Biochemist: How does a small protein grip a surface where greasy strands lie among loops rich in charged and polar groups? It has to cover hydrocarbon without leaving polar atoms stripped of water and unpaired. The target is L-threonylcarbamoyladenylate synthase from Mollicutes.

The target sequence is: MLKDHEENKAIELLKQNKIIILPTDTIYGLSAVYTLENEKEINRVKKADLNKRLIILISSLDQLQDVDVVDETDKELLLSERPTTVIFKTKDSSIAVRLVKRQDIKNIINKVGPIISTSVNFHKSKPLKTKVDLENFNKDIVVFFDKELNASASRIYDSINKKYIR

The starting minibinder, 70 residues long, is: MKLDKKKLEEFLKEVQEYSDKTPHRNFGYSKIFSLFEKYDIDVEDFFETYPDIVDKNPHMDNVVDLEMNH

Predicted structure:
């Protein structure tokens, strides 16, 4: 668990539209407040396609309204004990959403709203896991490290096509 | 297992056309996954079978980190 002063520092940086590295329920993630511009900037940092859409973390089902979801039919899957990402229809397209379970990250998201999260790597590379590797990824990005994370990847359910992807 | 060459080319063409015509705010995972389903392609098996596919098809990168790592 991150300490209170670490949560407060993360909130400060996120409100400034900075990219930071946060722990999640599964792996460490490159994180920023959800805007389309921040999503493109994360993709640029990863040297990935700028059009790439990323997973959005929320702290409660009420935050689905903050990301323009228009059909919440399968939202209860976000509450599953096993980490589950759901793809919802939005006004303009679709969005991949996961509800975070760890309370320290919930506290951050409660204060700043939904955040982008994606693996810490350049595209085509395996996600970085160790403190040293995470800190060396990009010297301009602050890392909030508590412990190495070993959880399995989330399930993904496509609520538009009504089908598990994995 | 490798796909039929014609099937692979048709699939990649449709994904490329969607990517070319679709601005970022309208780009969506569900359309890409519907194309995988249309061609009866398992997403994980595809990227395992064609690990270098994004070198010549950079728009395919849109699903790699979501599917493999998070």
């Amino acid at each position: 668990m991150l300490k209170d002063h670490e949560e407060n520092k993360a909130i400060e940086l996120l409100k400034q539209n900075k990219i930071i590295i946060l722990p999640t329920d599964t792996i460490y993630g490159l994180s920023a407040v959800y805007t389309l511009e921040n999503e493109k900037e994360i993709n640029r940092v990863k040297k990935a396609d700028l059009n790439k859409r990323l997973i959005i973390l929320i702290s409660s089902l009420d935050q689905l309204q903050d990301v323009d979801v228009v059909d919440e039919t399968d939202k209860e899957l976000l509450l599953s004990e096993r980490p589950t990402t759901v793809i919802f229809k939005t006004k303009d397209s679709s969005i991949a959403v996961r509800l975070v379970k760890r309370q320290d990250i919930k506290n951050i998201i409660n204060k700043v709203g939904p955040i982008i999260s994606t693996s810490v790597n350049f595209h085509k590379s395996k996600p970085l896991k160790t403190k040293v590797d995470l800190e060396n990824f990009n010297k301009d990005i602050v890392v909030f490290f508590d412990k190495e994370l070993n959880a399995s990847a989330s399930r993904i359910y496509d609520s538009i096509n009504k089908k598990y992807i994995r | 297992m490798k796909l039929d060459k014609k099937k692979l080319e048709e699939f990649l063409k449709e994904v490329q056309e969607y990517s070319d015509k679709t601005p970022h705010r309208n780009f969506g995972y569900s359309k890409i996954f519907s194309l995988f389903e249309k061609y009866d392609i398992d997403v994980e098996d595809f990227f395992e079978t064609y690990p270098d596919i994004v070198d010549k098809n950079p728009h395919m990168d849109n699903v790699v980190d979501l599917e493999m790592n998070h």

Structural biologist: The structures are computed, and every verdict on binding comes from a predicted rating of the interface, not a measurement. The binder meets the target mainly through the loop before helix 2, that helix, and its C-terminal end. Each candidate mutates the running best and is compared with it.

Biochemist: What do H24D and E67K do?

Structural biologist: They are predicted to diminish binding, so the start remains the running best. There, binder His24 hydrogen-bonds to target Glu39 and the backbone of Leu50 and Asn51, while binder Glu67 bonds through its backbone to target Arg166. Both replacements could bring like charges together, but the candidate has no reliable pose to confirm that.

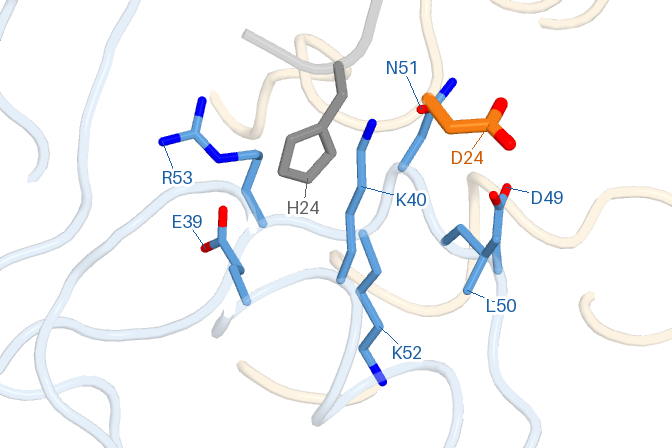
H24D overlaid near target Glu39, Leu50 and Asn51, with the old side chain gray, the new one orange and target residues blue. Throughout, dashed lines are the polar contacts of just the one model drawn; some don't hold up in repeat predictions, and the text doesn't count them.

Biochemist: And H24L with G28D?

Structural biologist: Predicted affinity increases greatly, making this the running best. Binder Leu24 gives up histidine's hydrogen bonds and rests against target Asp49, Asn51 and Lys52. Binder Asp28 replaces glycine's backbone bond to target Ser93 with packing there and a hydrogen bond to Ser94. Either change may outweigh the lost salt bridge between binder Arg25 and target Asp92.

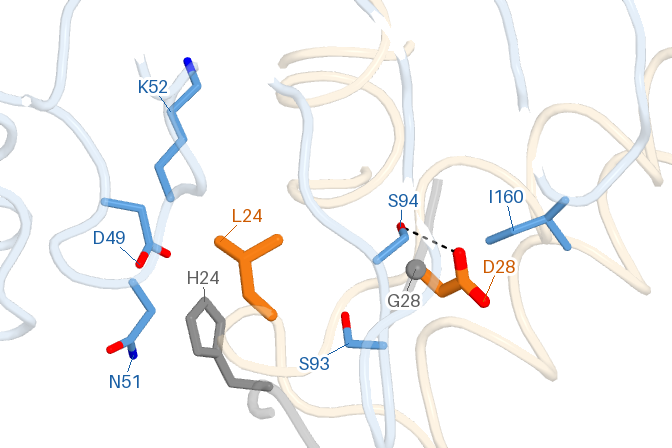
H24L and G28D overlaid near target Asp49, Asn51, Lys52, Ser93 and Ser94.

Biochemist: How about Y29F and D61Y?

Structural biologist: Predicted affinity decreases sharply. Without its hydroxyl, binder residue 29 loses a hydrogen bond to the backbone of target Arg53. Binder Tyr61 exchanges a salt bridge to target Lys52 for packing against Lys52, His123 and Lys124. That packing apparently cannot repay the polar losses.

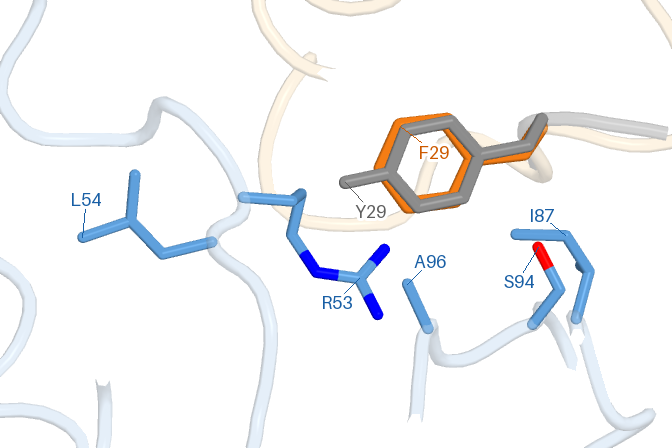
Y29F among target Arg53, Ile87, Ser94 and Ala96.

Biochemist: What comes of L24I, D55E and N69D?

Structural biologist: They are predicted to diminish binding. Binder Ile24 keeps only target Asn51, and binder Glu55 loses aspartate's salt bridge to target Lys124. Binder Asp69 adds hydrogen bonds to target Thr118 and Ser119, so the altered shape or reach at the other positions may be the cost.

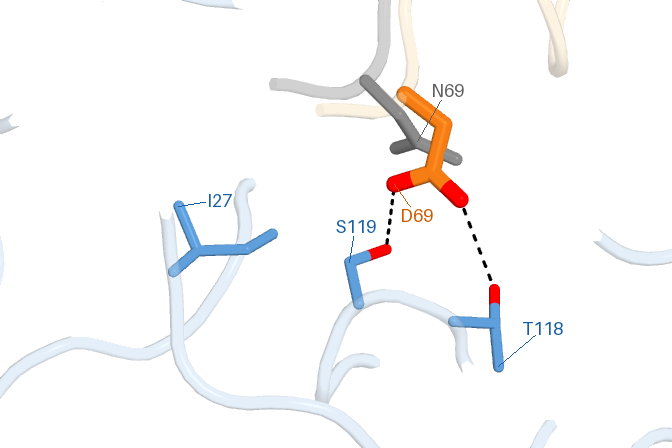
N69D beside target Ile27, Thr118 and Ser119.

Biochemist: And N69D alongside S30E and E67F?

Structural biologist: Predicted affinity decreases greatly, and the candidate cannot be placed with confidence. In the running best, binder Ser30 sits against target Ile160 and bonds through its backbone to Asn161. Glutamate might crowd that spot or repel target Asp158, but this is conjecture.

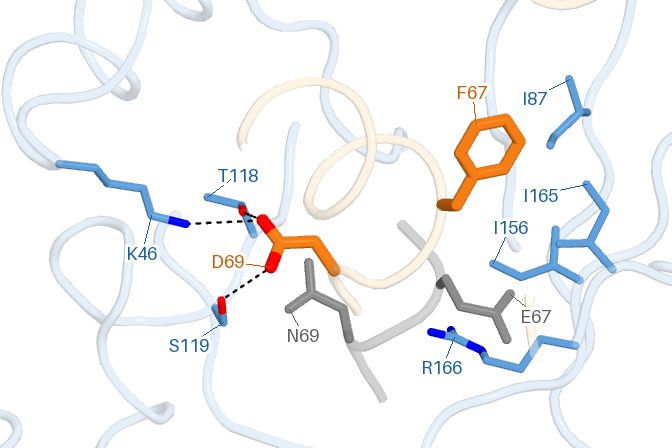
N69D and E67F with target Thr118, Ser119, Ile165 and Arg166.

Biochemist: What about F27Q and H70Y?

Structural biologist: The pair is predicted to diminish binding strongly. Binder Gln27 loses phenylalanine's packing and backbone hydrogen bond with target Arg53, and binder Asn62 leaves target Lys52 and Arg53. Binder Tyr70 adds contact with target Thr26 and Ala153, seemingly too little to compensate.

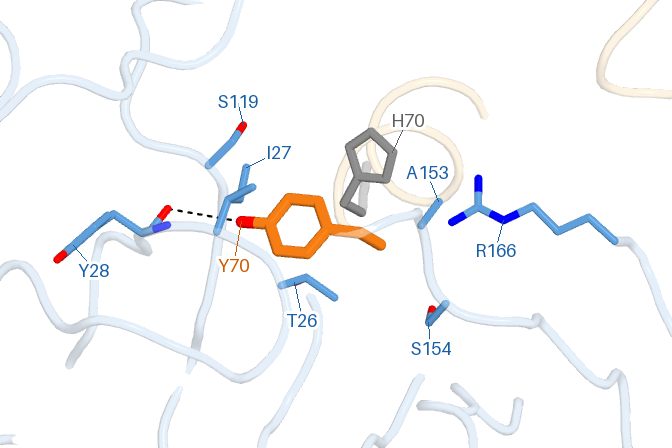
H70Y near target Thr26, Ile27 and Ala153.

Biochemist: How do D28S and Y29L fare?

Structural biologist: There is a large decrease in predicted affinity. Binder Ser28 only grazes target Ser93 and Ser94, losing aspartate's hydrogen bond. Binder Leu29 still meets target Ile87 but loses Ala96 and the bond to Arg53. Both side chains may simply be too short.

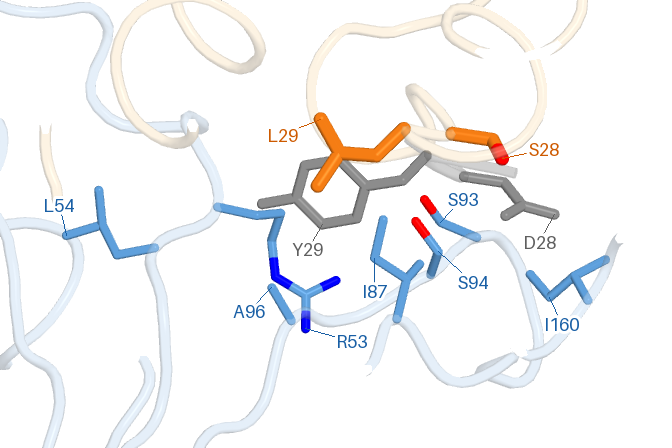
Y29L and D28S with target Arg53, Ile87, Ser93 and Ser94.

Biochemist: Suppose the mutations are R25N, D61W and D65E?

Structural biologist: Predicted affinity decreases steeply, with no dependable pose. In the running best, binder Arg25 lies against target Asn51, and binder Asp61 and Asp65 both pair with target Lys52. Disturbing that arrangement could be costly, though no single mutation can be blamed.

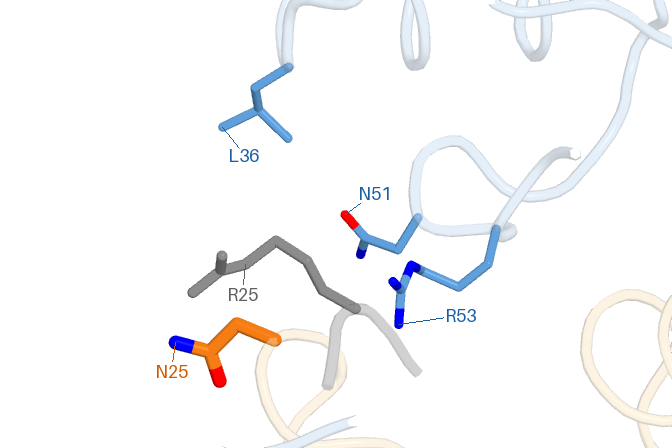
R25N overlaid near target Leu36, Asn51 and Arg53.

Biochemist: What about S34G and E67Y?

Structural biologist: They are predicted to boost binding, and both join the running best. Binder Tyr67 keeps the backbone bond to target Arg166 and now lies against Ile165 and Arg166, plausibly because a ring suits both hydrocarbon and arginine's flat face. Binder residue 34 only brushes target Asn161 before and after, so contacts reveal little about its share.

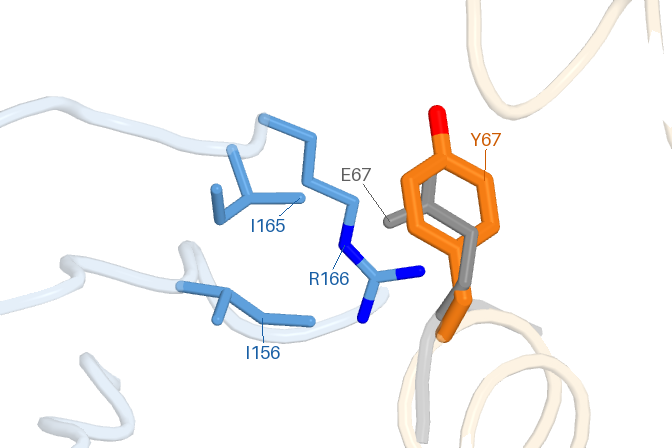
E67Y beside target Ile156, Ile165 and Arg166.

Biochemist: And R25Y, D61Q and H70T?

Structural biologist: Predicted affinity decreases. Binder Tyr25 lacks the salt bridge that arginine makes to target Glu39 in the running best, and binder Gln61 gives up target Lys52 and most contact with His123. Binder Thr70 gains hydrogen bonds to target Arg98 and Arg166, apparently without making up the difference.

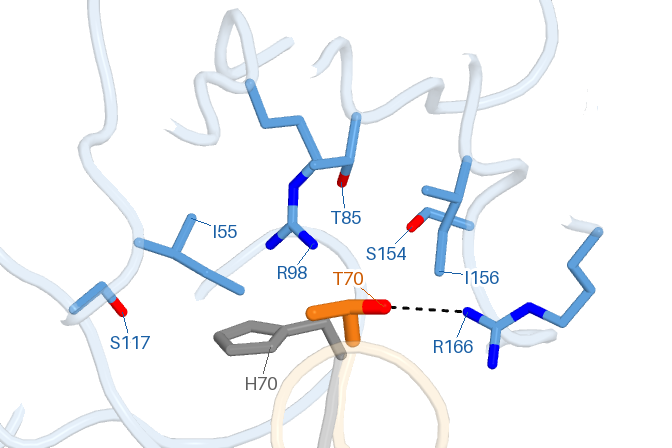
H70T among target Ile55, Arg98, Ser154 and Arg166.

Biochemist: What happens with L24Q, R25Q and F33R?

Structural biologist: They are predicted to diminish binding severely, and the new pose is too uncertain to read. The glutamines replace binder residues that rest on the target loop around Asn51. Binder Phe33 normally covers target Ile87 and Ile165, where a charge would probably be unwelcome.

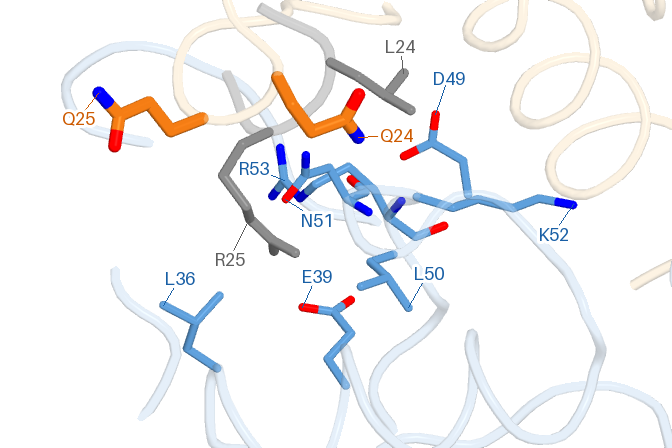
R25Q and L24Q overlaid near target Leu36, Glu39, Asp49 and Asn51.

Biochemist: And L24V with F33L?

Structural biologist: This candidate's predicted affinity decreases. Binder Val24 no longer reaches target Lys52, and binder Leu33 keeps target Ile165 but loses Ile87. Both remain hydrophobic, which suggests that size matters as well as greasiness.

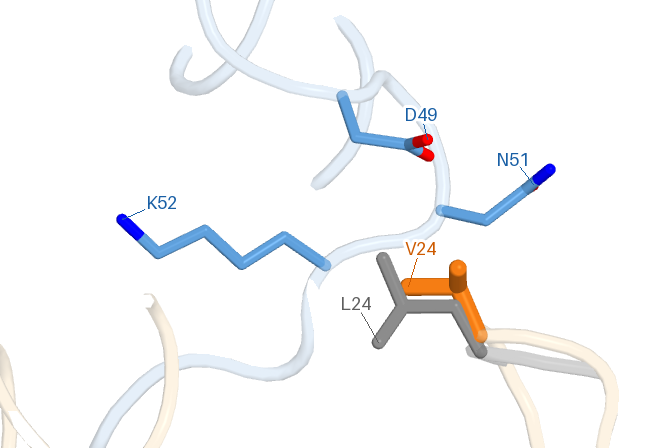
L24V beside target Asp49, Asn51 and Lys52.

Biochemist: How about L24A and F27E?

Structural biologist: Predicted affinity decreases greatly. Binder Ala24 hardly reaches the loop that leucine covers. Binder Glu27 loses target Arg53 despite their opposite charges, bonding through its backbone to Ser93 and Ser94, while binder Asp28 loses its hold on those serines. The binder loop seems to settle differently.

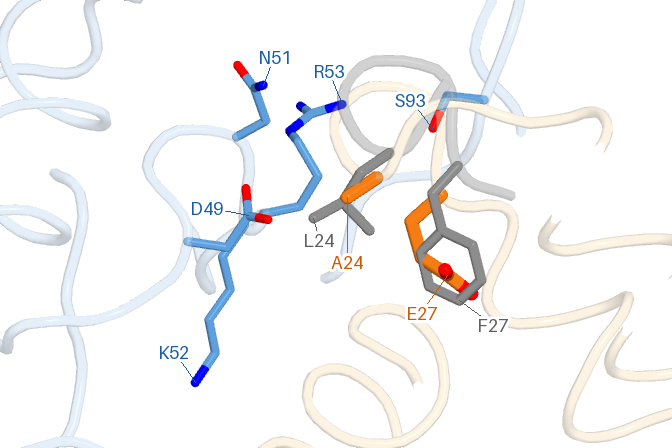
F27E and L24A with target Asn51, Lys52, Arg53 and Ser93.

Biochemist: What do F27L, E37D and D61N give?

Structural biologist: They are predicted to boost binding, and all are carried forward. Binder Asp37 adds a salt bridge to target Lys163, which glutamate merely rests against. Binder Leu27 loses the ring's packing on target Arg53 but preserves backbone bonds to Arg53 and Ser93. Binder Asn61 largely releases target Lys52 and His123. The new salt bridge is a plausible cause, though it is not isolated.

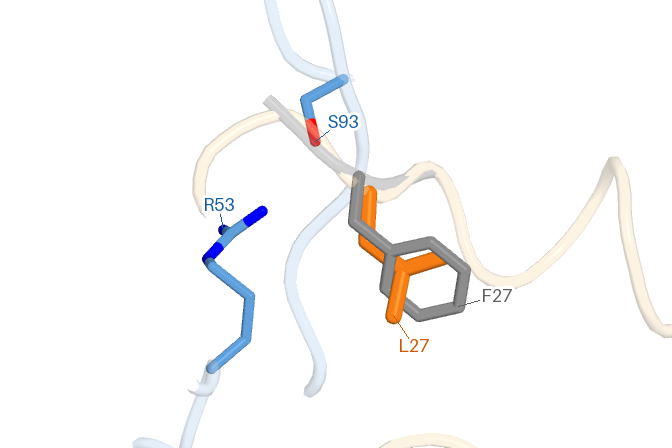
F27L beside target Arg53 and Ser93.

Biochemist: And V54E, N69D and H70Q?

Structural biologist: Predicted affinity is about unchanged, so the running best stands. Binder Glu54 moves into contact with target His123 and Lys124, while binder Asp69 stays peripheral. Binder Gln70 trades target Ile55, Ser154 and Arg166 for Thr26 and Ala153. Gains and losses may cancel.

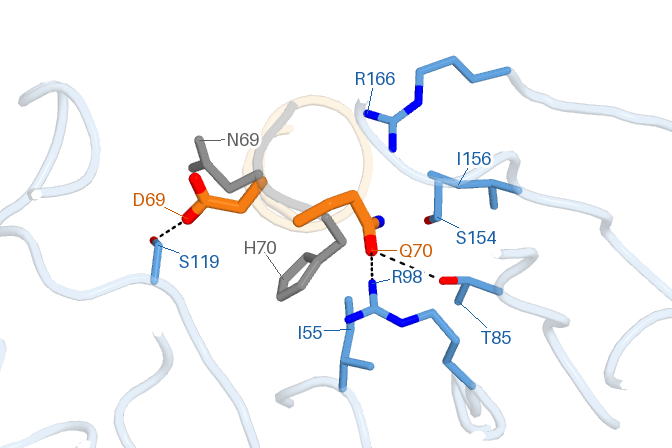
H70Q and N69D near target Ile55, Ser119, Ser154 and Arg166.

Biochemist: What about L24Q, Y29D and L66W?

Structural biologist: Together they are predicted to diminish binding greatly. Binder Asp29 abandons target Ile87 and Ile95, and binder Gln24 retains only target Asn51. Binder Trp66 reaches target Thr85 and Ile156 but also leaves Ile87. Poorer coverage of the hydrophobic strands probably contributes.

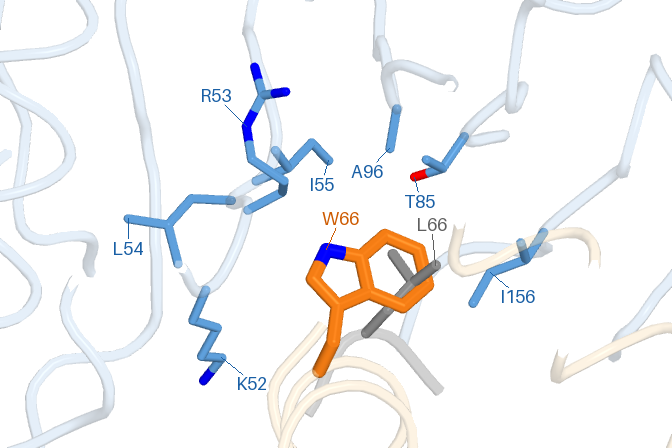
L66W among target Thr85, Ala96 and Ile156.

Biochemist: How do D65Y and L66E compare?

Structural biologist: Predicted affinity decreases. Binder Tyr65 leaves target Lys52 for His123 and Lys124. Binder Glu66 takes over the salt bridge, but sacrifices leucine's contact with target Ile87 and Ala96. The charge pair thus survives, apparently at the price of useful hydrophobic packing.

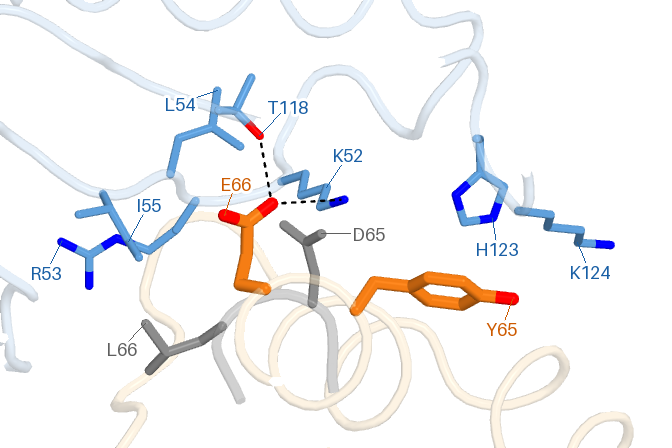
L66E and D65Y with target Lys52, Thr118, His123 and Lys124.

Biochemist: And M68N with H70N?

Structural biologist: Predicted binding holds roughly level, and neither is kept. Binder residue 68 only skims target Arg166 either way. Binder Asn70 loses the bond to that arginine but preserves packing on target Ile55 and backbone pairing with Ser154, suggesting that histidine's ring is dispensable.

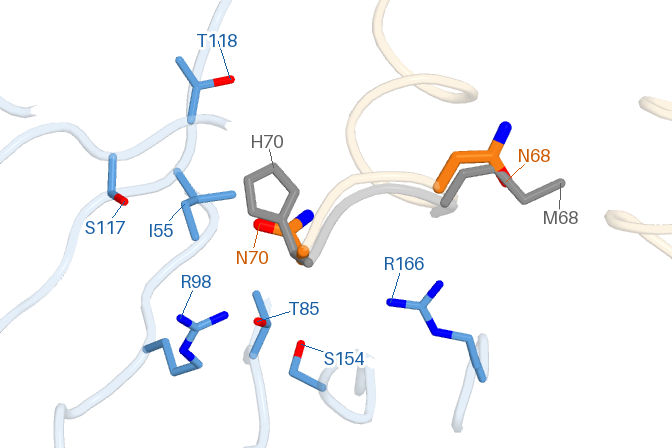
H70N and M68N near target Ile55, Ser154 and Arg166.

Biochemist: What do S30L and D37Y do?

Structural biologist: They are predicted to diminish binding sharply. Binder Leu30 gains packing but loses serine's hydrogen bond to target Asp158 and its backbone bond to Asn161. Binder Tyr37 bonds to target Asp158 instead, yet forfeits the Lys163 salt bridge. This edge appears to prefer small polar partners.

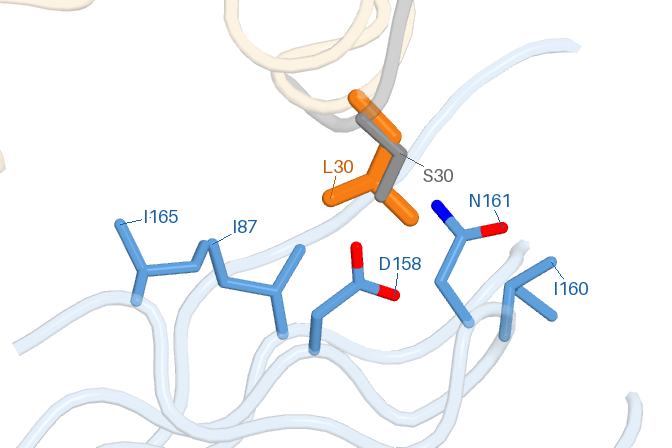
S30L among target Ile87, Asp158, Ile160 and Asn161.

Biochemist: Which candidate is best overall?

Structural biologist: The one carrying H24L, F27L, G28D, S34G, E37D, D61N and E67Y. Its predicted binding is far better than the start's, and its interface is confidently modelled.

Its sequence is: MKLDKKKLEEFLKEVQEYSDKTPLRNLDYSKIFGLFDKYDIDVEDFFETYPDIVDKNPHMNNVVDLYMNH

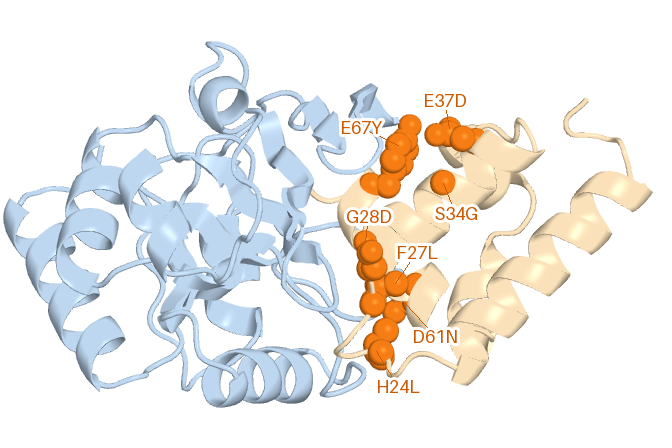
The whole final complex, with the target pale blue, the binder pale orange and side chains that differ from the start as orange spheres.

Biochemist: So what does this target want from a binder?

Structural biologist: Because the mutations come in groups, each position's preference is an inference. The predictions favor hydrophobic cover for the strands: binder Tyr29, Phe33 and Leu66 around target Ile87, and binder Tyr67 against target Ile165 and Arg166. In the binder loop, they favor leucine's reach at 24 and a nonpolar residue at 27 that keeps its backbone bonded to target Arg53 and Ser93.

Around that core they favor short polar side chains: binder Asp28 for target Ser94, binder Ser30 for target Asp158, and binder Asp37, Asp55 and Asp65 for target Lys163, Lys124 and Lys52 respectively. Binder positions 68 to 70 appear more tolerant of polar substitutions. The predictions argue against shrinking or charging the hydrophobic anchors, and against putting bulk where a small residue already has a polar partner.